Scientist: The target is a cupin from the Terrabacteria group: MYVIGWISQVSTGRCSMGPPVADRPFVITPKAAPTEDYSEDGTGAVVKHDLIARQVAPPNFAMRLFDIAPGEHTPYHQHPWEHEVFIVEGSGELRTIDTPQPFSTGEAVYVPPNTMHQFRNTGRNRLKFICVIPNSGDC

The starting antibody Fv, numbered sequentially along its heavy (H:) and light (L:) chains, is: VH: QVQLQQSRAELARPGASVKMSCKASGYTFTGAPMQWVKQRPGQALEWIGYINHEDGITKNNQKFKDKATLTADKSSSTAYMQLSSLTSDDSAVYYCARKHLRRHYWGQGTTLTVSS VL: DIVLTQSPAILSVTPGDSVSLSCRASQSIDDYLHWYQQRSHESPRLLITYASKSISGIPSRFSGNGSGTDFTLNINSVETEDFGMYFCQQEDADYGTFGGGTKLEIK

Predicted structure:
């Protein structure tokens, strides 16, 4: 059967997606996943692990783990896709144009499309959260 | 080292359009939007807007909605601002700036002079 | 719209003096305020972010405090290189606005 996904990625304005490469179950650790020092200064103040993302070519969603030092934060921005987040460890707040909303270990966070947002680590330990986005946001 | 290199000074007539550029180097052109700021001689900084080159999303100060058009070219790591229907009030220095977490870098500025 | 009012407009000092520059917001902006320095004929430079957080490479004589509506930039023992303009910028709204600036000049 011909894989349609490869052909459909040629349209303008869409992320390039190769053929699906992961058709068998697997387990991966954050250390084995592609890792980016998102702070751009080598300090590891904000780290992103691409757990199940472009390198796996999942059919619908990308899963990332963010690891944020105390007092640090993600960019304050918006985009046309949503975030679905689960707080693995630590505490912080979701900044929007409204009153910031606190979160802690074991809570879920939803950010709608086109909503200004920033995740801030207001705790004393590293903040770790899983962030799931549609593939259109993982380019 | 992150650097933002802006295009040369511009001289223009009223009613014309100009397009100025801001080329980024020393980092991947990702994650943080490019900001644009206006400063008339002896006056305060005015925020024009930003562009996120990853998704093409822009946000403009309402004052500049019909004046400034922000675009970007991801492959050349260059952001652009086009100013239209120029008047003498558009004579200013225009800066690009990149805010990424605690890192904030400014271009050297592009001077626009609009005169008859 | 959020208006930032900086005062004084001009502050004349002798090198070695310690000074405080004020930025007042028309409504609460929590700690979403940044301070910039602009020397004559130069681009602005970020000094303090989120009201009080230090920036790598900025001398420790610069510090910030405040939250809500009242913010202060402190310069302990002004040096000759510190003369120029100082701007605050808010980041609470969807777009950033700047204060009118304070000129720090030699007495």
């Amino acid at each position: 059967m011909y894989v349609i996904g490869w052909i459909s990625q040629v349209s303008t304005g869409r992320c390039s997606m190769g053929p699906p490469v992961a058709d068998r179950p697997f387990v991966i650790t954050p250390k084995a996943a592609p890792t980016e020092d998102y702070s751009e200064d080598g300090t590891g103040a904000v780290v992103k692990h691409d757990l199940i993302a472009r390198q796996v070519a999942p059919p619908n969603f990308a899963m990332r783990l963010f690891d944020i030092a105390p007092g640090e934060h993600t960019p304050y921005h918006q985009h046309p896709w949503e975030h679905e987040v689960f707080i693995v460890e630590g505490s912080g707040e979701l900044r929007t144009i409204d009153t910031p909303q606190p979160f802690s270990t074991g809570e879920a966070v939803y950010v709608p499309p086109n909503t200004m947002h920033q995740f801030r680590n207001t705790g004393r330990n590293r903040l770790k959260f899983i962030c799931v986005i549609p593939n259109s946001g993982d380019c | 080292q992150v650097q933002l290199q802006q295009s040369r000074a511009e001289l223009a007539r009223p009613g014309a359009s100009v397009k100025m550029s801001c080329k980024a180097s020393g980092y991947t052109f990702t994650g943080a939007p490019m900001q644009w700021v206006k400063q008339r001689p002896g006056q305060a900084l005015e925020w024009i807007g930003y562009i996120n080159h990853e998704d093409g999303i822009t946000k403009n100060n309402q004052k500049f909605k019909d004046k400034a058009t922000l675009t970007a070219d991801k492959s050349s790591s260059t952001a652009y601002m086009q100013l239209s229907s120029l008047t003498s009030d558009d004579s200013a220095v225009y800066y690009c700036a990149r805010k990424h977490l605690r890192r904030h870098y400014w271009g050297q500025g592009t001077t626009l002079t609009v005169s008859s | 719209d959020i208006v930032l009012t900086q005062s004084p407009a001009i502050l004349s000092v002798t090198p070695g003096d310690s000074v405080s520059l004020s930025c007042r917001a028309s409504q609460s902006i929590d700690d979403y305020l940044h301070w910039y320095q602009q020397r004559s004929h130069e681009s602005p430079r970020l000094l303090i972010t989120y009201a009080s957080k230090s920036i790598s490479g900025i001398p420790s004589r610069f510090s910030g405090n405040g939250s809500g509506t009242d913010f202060t930039l402190n310069i302990n023992s002004v040096e000759t290189e510190d003369f120029g303009m100082y701007f605050c910028q808010q980041e609470d709204a969807d777009y950033g606005t700047f204060g009118g600036g304070t000129k720090l000049e030699i007495k």

Colleague: All structures and changes in binding here are computed, with no measurement to confirm them.

Scientist: What happens with H:Leu101→Gln and L:Asp31→Ile?

Colleague: The variant ranks far lower and cannot be placed reliably. H:Leu101, in CDR-H3, nestles against the target's Tyr38, Ser39, Val46, His73, Thr74 and Pro75, while L:Asp31 forms a salt bridge with its Arg120. Either putting a polar amide in that patch or removing the charge could be responsible.

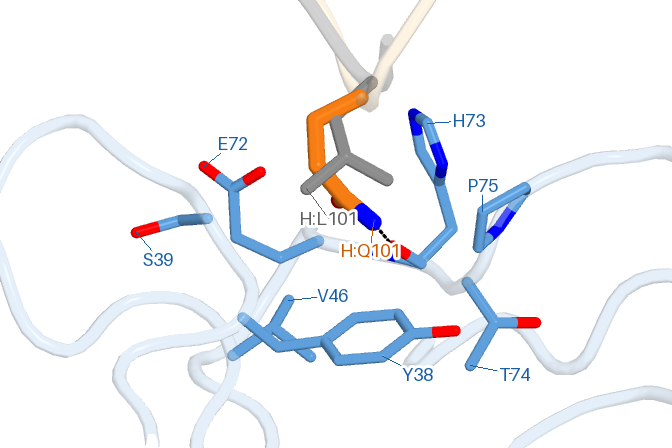
H:Leu101→Gln, with the old side chain gray, the new one orange and target residues, including Tyr38, Val46 and Pro75, blue. In every panel, a dashed line is a polar contact in that particular model; the text goes by what most predictions agree on, which may be fewer bonds.

Scientist: And H:Arg98→Leu?

Colleague: It is expected to be a much weaker binder, with no dependable pose. The arginine pairs with Glu40 on a target loop, and leucine offers that carboxylate no charge.

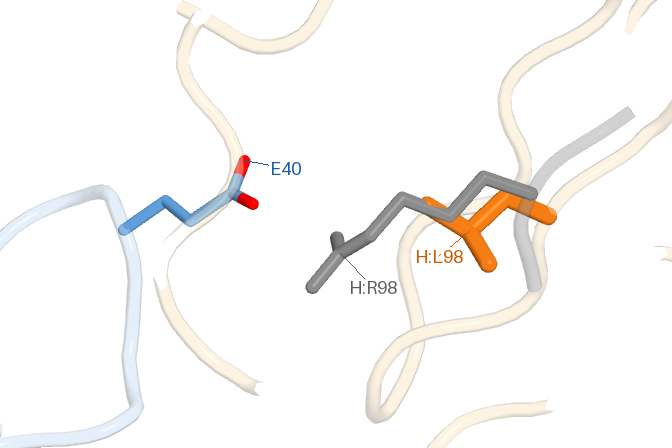
H:Arg98→Leu beside target Glu40.

Scientist: How about L:Asp92→Gln in CDR-L3?

Colleague: That scores far below the parent sequence, and its placement is uncertain. The aspartate only grazes the target's Tyr76 and Arg95, so its contacts do not explain the drop.

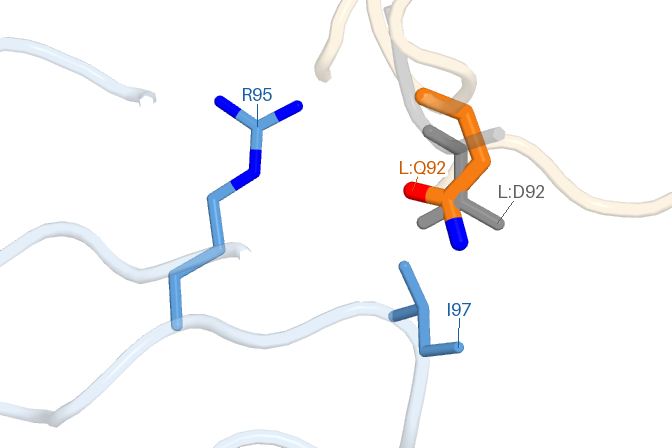
L:Asp92→Gln with target Arg95 and Ile97.

Scientist: Suppose we combine L:Tyr32→Glu and L:Tyr50→Gln.

Colleague: The pair ranks much worse, leaving no trustworthy complex. L:Tyr32 rests on the target's Arg95, while L:Tyr50 lies against His73 and hydrogen-bonds to Gln118. Flexible polar side chains probably replace these flat rings poorly, though the two effects cannot be separated.

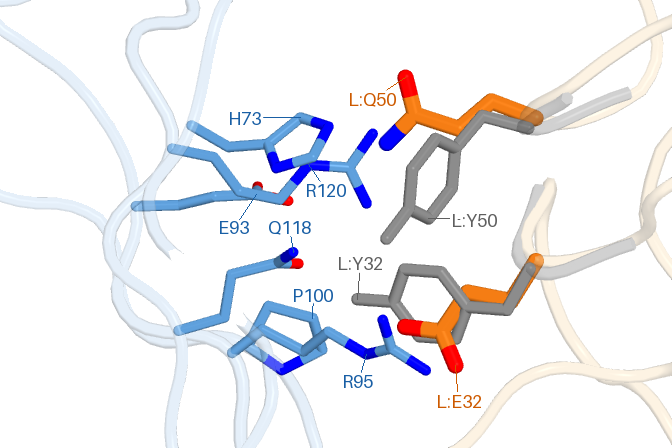
L:Tyr32→Glu and L:Tyr50→Gln laid onto the parent's pose, near target His73, Arg95 and Gln118.

Scientist: What about L:Tyr50→Thr alone?

Colleague: It ranks far lower, with no settled pose. Threonine has a hydroxyl but is probably too short to cover the target's His73 and reach Gln118 from CDR-L2.

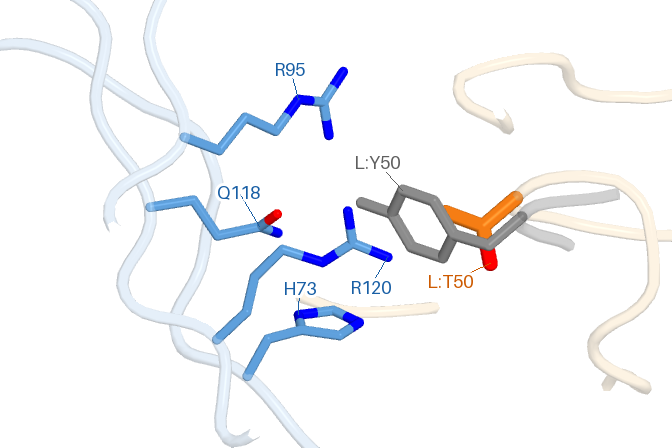
L:Tyr50→Thr with target His73 and Gln118.

Scientist: And H:Thr28→Ile with L:Ala93→His?

Colleague: This variant scores well below the parent and has no reliable placement. The original residues merely brush the target's Glu40 and Tyr76, respectively, so the contacts leave the cause unclear.

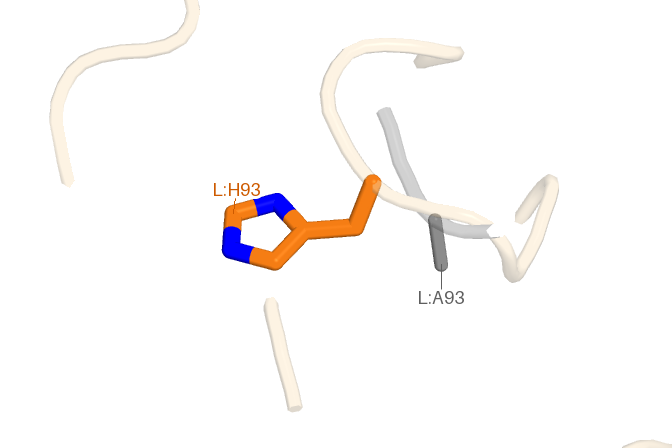
L:Ala93→His, with no target residue close enough to draw.

Scientist: What does L:Asp30→Gln do in CDR-L1?

Colleague: It ranks higher and becomes the parent sequence. Aspartate hardly reaches the target's Pro100, whereas glutamine lies against it. The extra length probably helps, as might removing a negative charge near the target's Asp98.

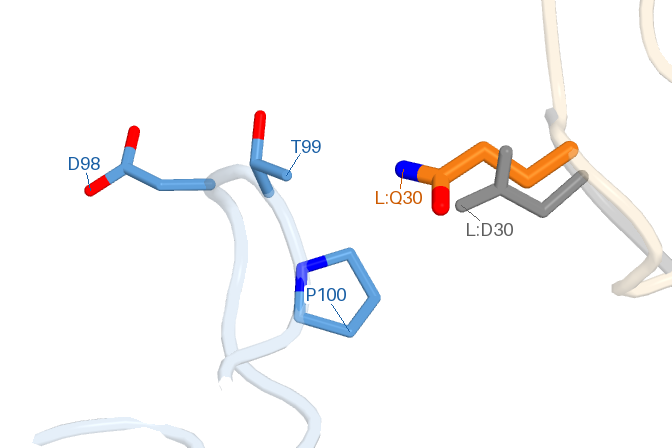
L:Asp30→Gln with target Asp98, Thr99 and Pro100.

Scientist: On that background, what about H:Tyr27→Ser and H:Arg103→Tyr?

Colleague: A much weaker binder is expected, and the pose is unresolved. H:Tyr27 only skims the target's Glu40, but H:Arg103 lies against Ser39 and forms salt bridges with Asp41 and Glu72. Losing that charge is the likelier cause, although the serine may contribute.

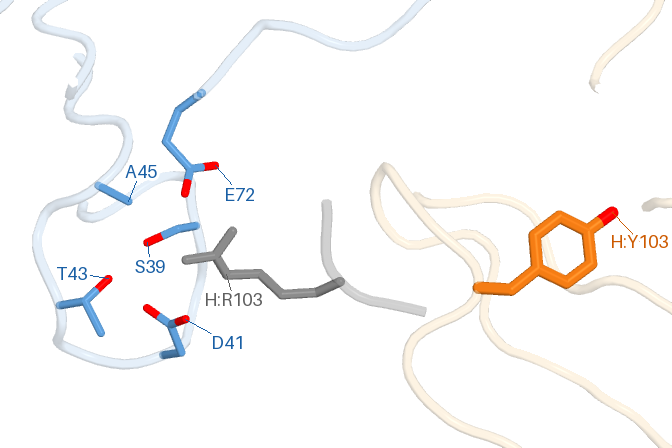
H:Arg103→Tyr laid onto the parent's pose, near target Ser39, Asp41 and Glu72.

Scientist: And its neighbor, H:Arg102→Tyr?

Colleague: That ranks far worse, without a credible pose. The arginine lies along the target's Glu72 and His73, forming a salt bridge with the glutamate. Tyrosine supplies bulk, but this site appears to need positive charge.

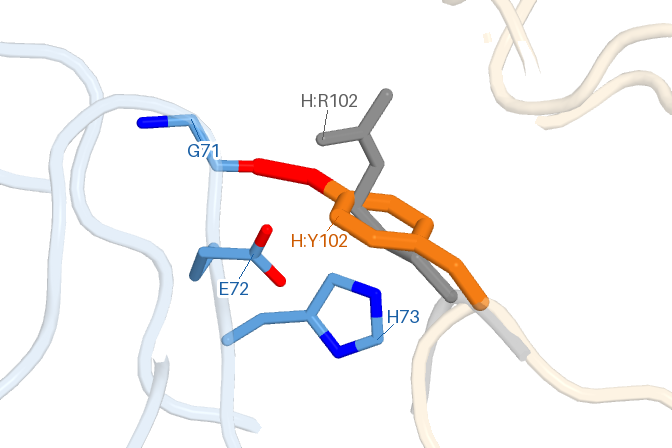
H:Arg102→Tyr with target Gly71, Glu72 and His73.

Scientist: How does H:His100→Lys fare?

Colleague: It scores far below the parent, and no firm complex emerges. Histidine hydrogen-bonds to the backbone of the target's Tyr38 and leans on Glu40. The ring's shape may matter more here than an added charge.

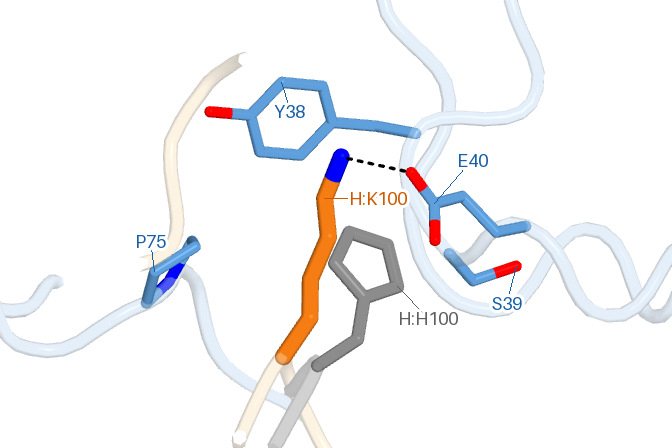
H:His100→Lys with target Tyr38, Ser39 and Glu40.

Scientist: What about L:Glu91→Thr?

Colleague: The variant ranks much lower and cannot be positioned with confidence. Glutamate lies against Arg95, on a target strand, and forms a salt bridge with it. Short, neutral threonine presumably replaces neither contact.

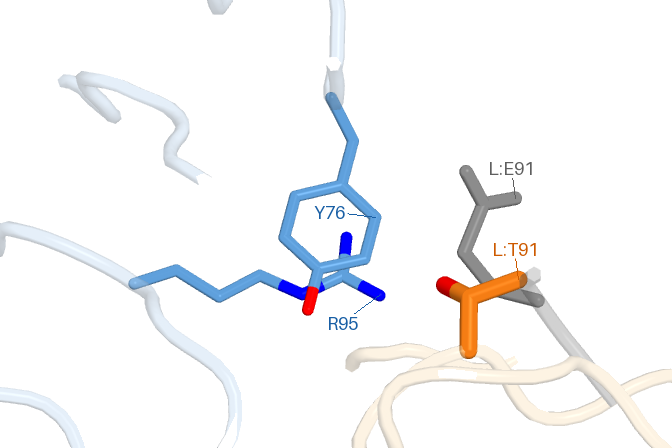
L:Glu91→Thr with target Tyr76 and Arg95.

Scientist: And H:Leu101→Ile together with H:Arg102→Pro?

Colleague: They rank far worse, with the pose in doubt. Proline removes the charge facing the target's Glu72 and restricts the CDR-H3 backbone. Isoleucine branches earlier than leucine and may fit differently against Val46 and Pro75, but its own effect is unknown.

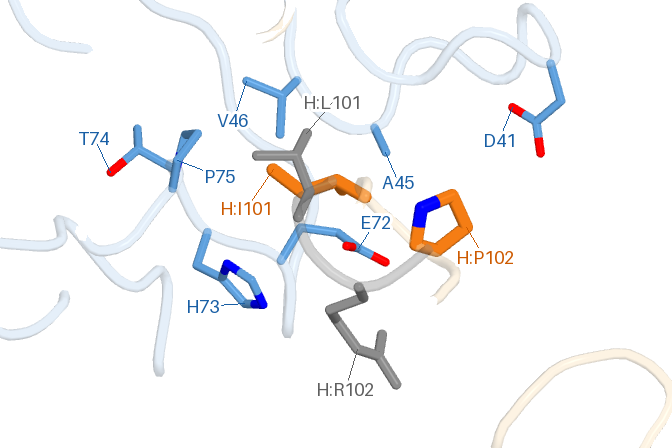
H:Leu101→Ile and H:Arg102→Pro with target Val46, Glu72, His73 and Pro75.

Scientist: What happens with H:Gly31→Arg and L:Tyr32→Phe?

Colleague: This is expected to be a stronger binder, and both substitutions carry forward. Glycine has no lasting target contact, whereas arginine reaches from CDR-H1 to form salt bridges with Glu36 and Glu40 and lie against Tyr38. The light-chain ring, now without its hydroxyl, moves from the target's Arg95 to Tyr76.

The pose shifts too. H:Ile57 meets Pro80, L:Asp31 pairs with Arg95, and L:Gln30 trades Pro100 for a hydrogen bond to the Thr96 backbone. H:Arg102 leaves His73, and H:Arg103 loses its bridge to Glu72. Either substitution could drive the gain.

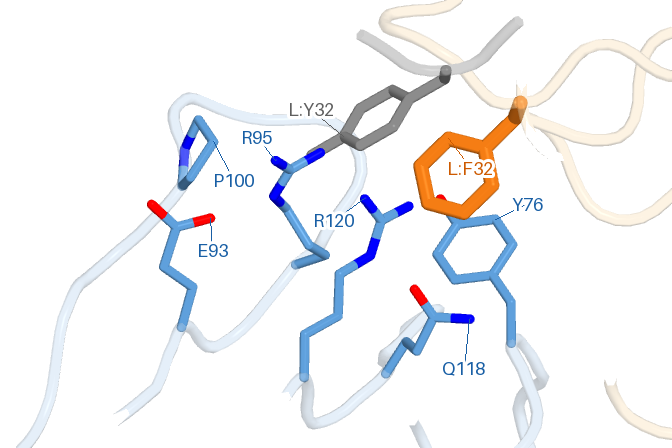
L:Tyr32→Phe with target Tyr76, Arg95, Gln118 and Arg120.

Scientist: From there, what about H:Arg31→Thr and L:Phe32→Leu?

Colleague: That scores far below the new parent. Threonine scarcely reaches the target's Glu40, the arginine's salt bridges disappear, and H:Arg103 loses its bridge to Asp41. Leucine still contacts Tyr76, so I suspect the lost charge, though the missing ring may also count.

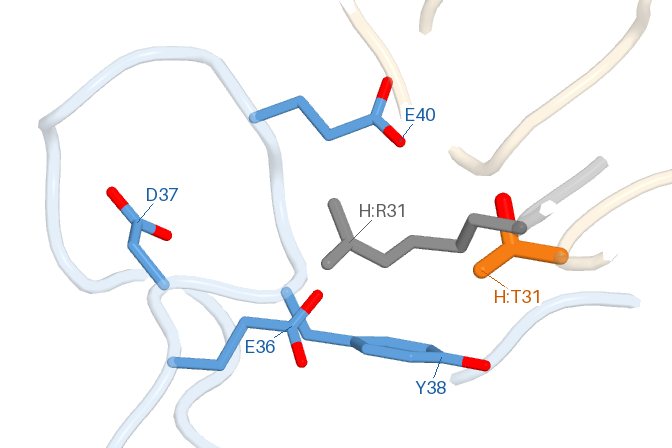
H:Arg31→Thr with target Glu36, Tyr38 and Glu40.

Scientist: And H:Asn52→Leu with L:Asp92→Leu?

Colleague: The pair ranks far higher and becomes the parent sequence. At H:52, in CDR-H2, asparagine has no steady contact and leucine just brushes the target's Trp81. L:Asp92 only grazes Met116 in the previous pose, but L:Leu92 settles against Tyr76 and Ile97, its backbone hydrogen-bonding to Tyr76. Elsewhere, H:Ile57 gains Trp81, L:Gln30 hydrogen-bonds to Arg95, and H:Arg103 gains contact with Glu40 while losing its Asp41 salt bridge.

Since glutamine at L:92 ranks poorly on the starting background, nonpolar packing seems a better explanation than charge removal. Neither leucine appears alone, however.

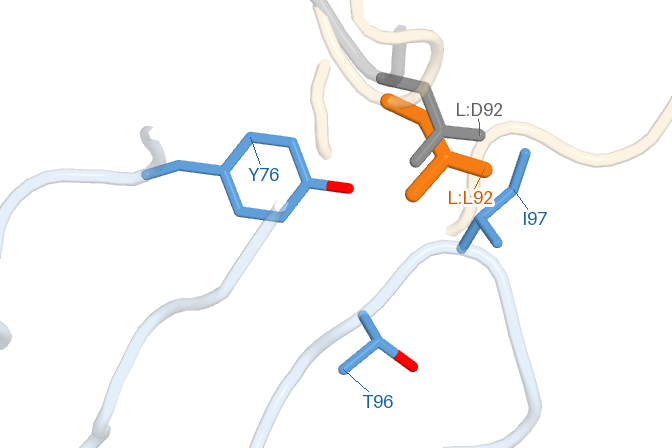
L:Asp92→Leu with target Tyr76, Thr96 and Ile97.

Scientist: What does restoring the hydroxyl with L:Phe32→Tyr do?

Colleague: A much weaker binder is expected. In this parent, phenylalanine sits among the target's Tyr76, Arg95, Gln118 and Arg120. Tyrosine instead hydrogen-bonds to Glu93 and rests on Arg95 and Pro100. The pose shifts, bringing H:Tyr50 to Met116, H:Leu52 to His77 and H:Ile57 to Gln78, but separating H:Ile57 from Pro80 and Trp81 and breaking the bridge from H:Arg31 to Glu40. The hydroxyl apparently favors a poorer overall arrangement despite its new bond.

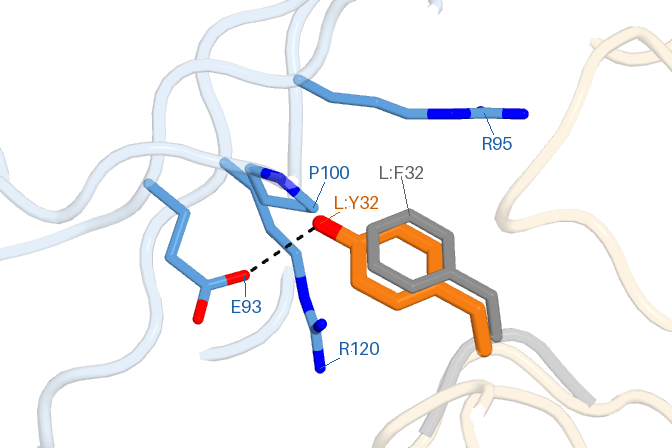
L:Phe32→Tyr, with the parent laid onto the new pose, near target Glu93, Arg95 and Pro100.

Scientist: And H:His100→Tyr combined with L:Phe32→Tyr?

Colleague: This ranks far worse than the parent. H:Tyr100 keeps histidine's contacts with the target's Tyr38 and Glu40, including the backbone hydrogen bond, and adds Pro75. But L:Tyr32 again bonds to Glu93 in a shifted pose, where H:Arg31 loses Tyr38 and its Glu40 bridge, and H:Ile57 leaves Pro80. The light-chain substitution is costly by itself, so H:Tyr100 may not be at fault.

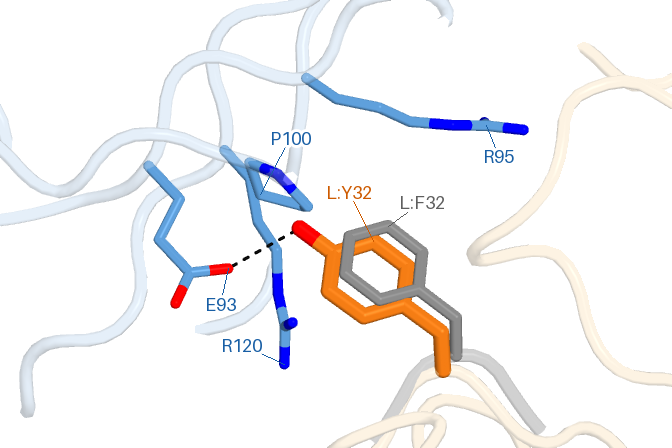
L:Phe32→Tyr in the double variant, with the parent laid onto the new pose, near target Glu93, Arg95 and Pro100.

Scientist: Which design ranks best overall?

Colleague: The one carrying H:Gly31→Arg, H:Asn52→Leu, L:Asp30→Gln, L:Tyr32→Phe and L:Asp92→Leu. It is expected to be a much stronger binder than the start, and its interface is predicted with confidence: VH: QVQLQQSRAELARPGASVKMSCKASGYTFTRAPMQWVKQRPGQALEWIGYILHEDGITKNNQKFKDKATLTADKSSSTAYMQLSSLTSDDSAVYYCARKHLRRHYWGQGTTLTVSS VL: DIVLTQSPAILSVTPGDSVSLSCRASQSIQDFLHWYQQRSHESPRLLITYASKSISGIPSRFSGNGSGTDFTLNINSVETEDFGMYFCQQELADYGTFGGGTKLEIK

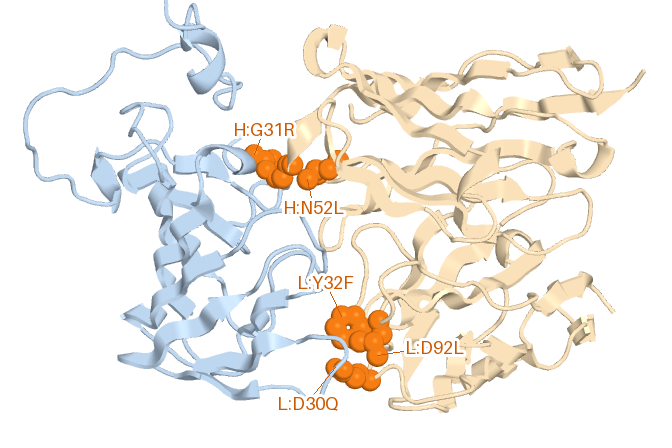
The final complex, with the target pale blue, the binder pale orange and side chains that differ from the start as orange spheres.

Scientist: So what does this target want from a binder?

Colleague: The predictions favor heavy-chain arginines facing its acidic residues: H:Arg31 at Glu36 and Glu40, H:Arg98 at Glu40, H:Arg102 at Glu72, and H:Arg103 along Glu40 and Asp41. Among them, H:His100 bonds to the Tyr38 backbone and H:Leu101 covers the patch around Val46 and Pro75.

In the light chain, they favor acidic L:Asp31 facing Arg95 and Arg120, a retained L:Glu91, neutral L:Gln30 for hydrogen bonding, and L:Tyr50 spanning His73 and Gln118. Nonpolar side chains suit the surfaces around Tyr76, Ile97 and Trp81, supplied by L:Phe32, L:Leu92 and H:Ile57. Positions changed only in pairs are less certain.

They argue against neutralizing H:Arg98, H:Arg102 or L:Glu91, shortening L:Tyr50, placing lysine at H:100 or glutamine at L:92, and restoring the hydroxyl at L:32.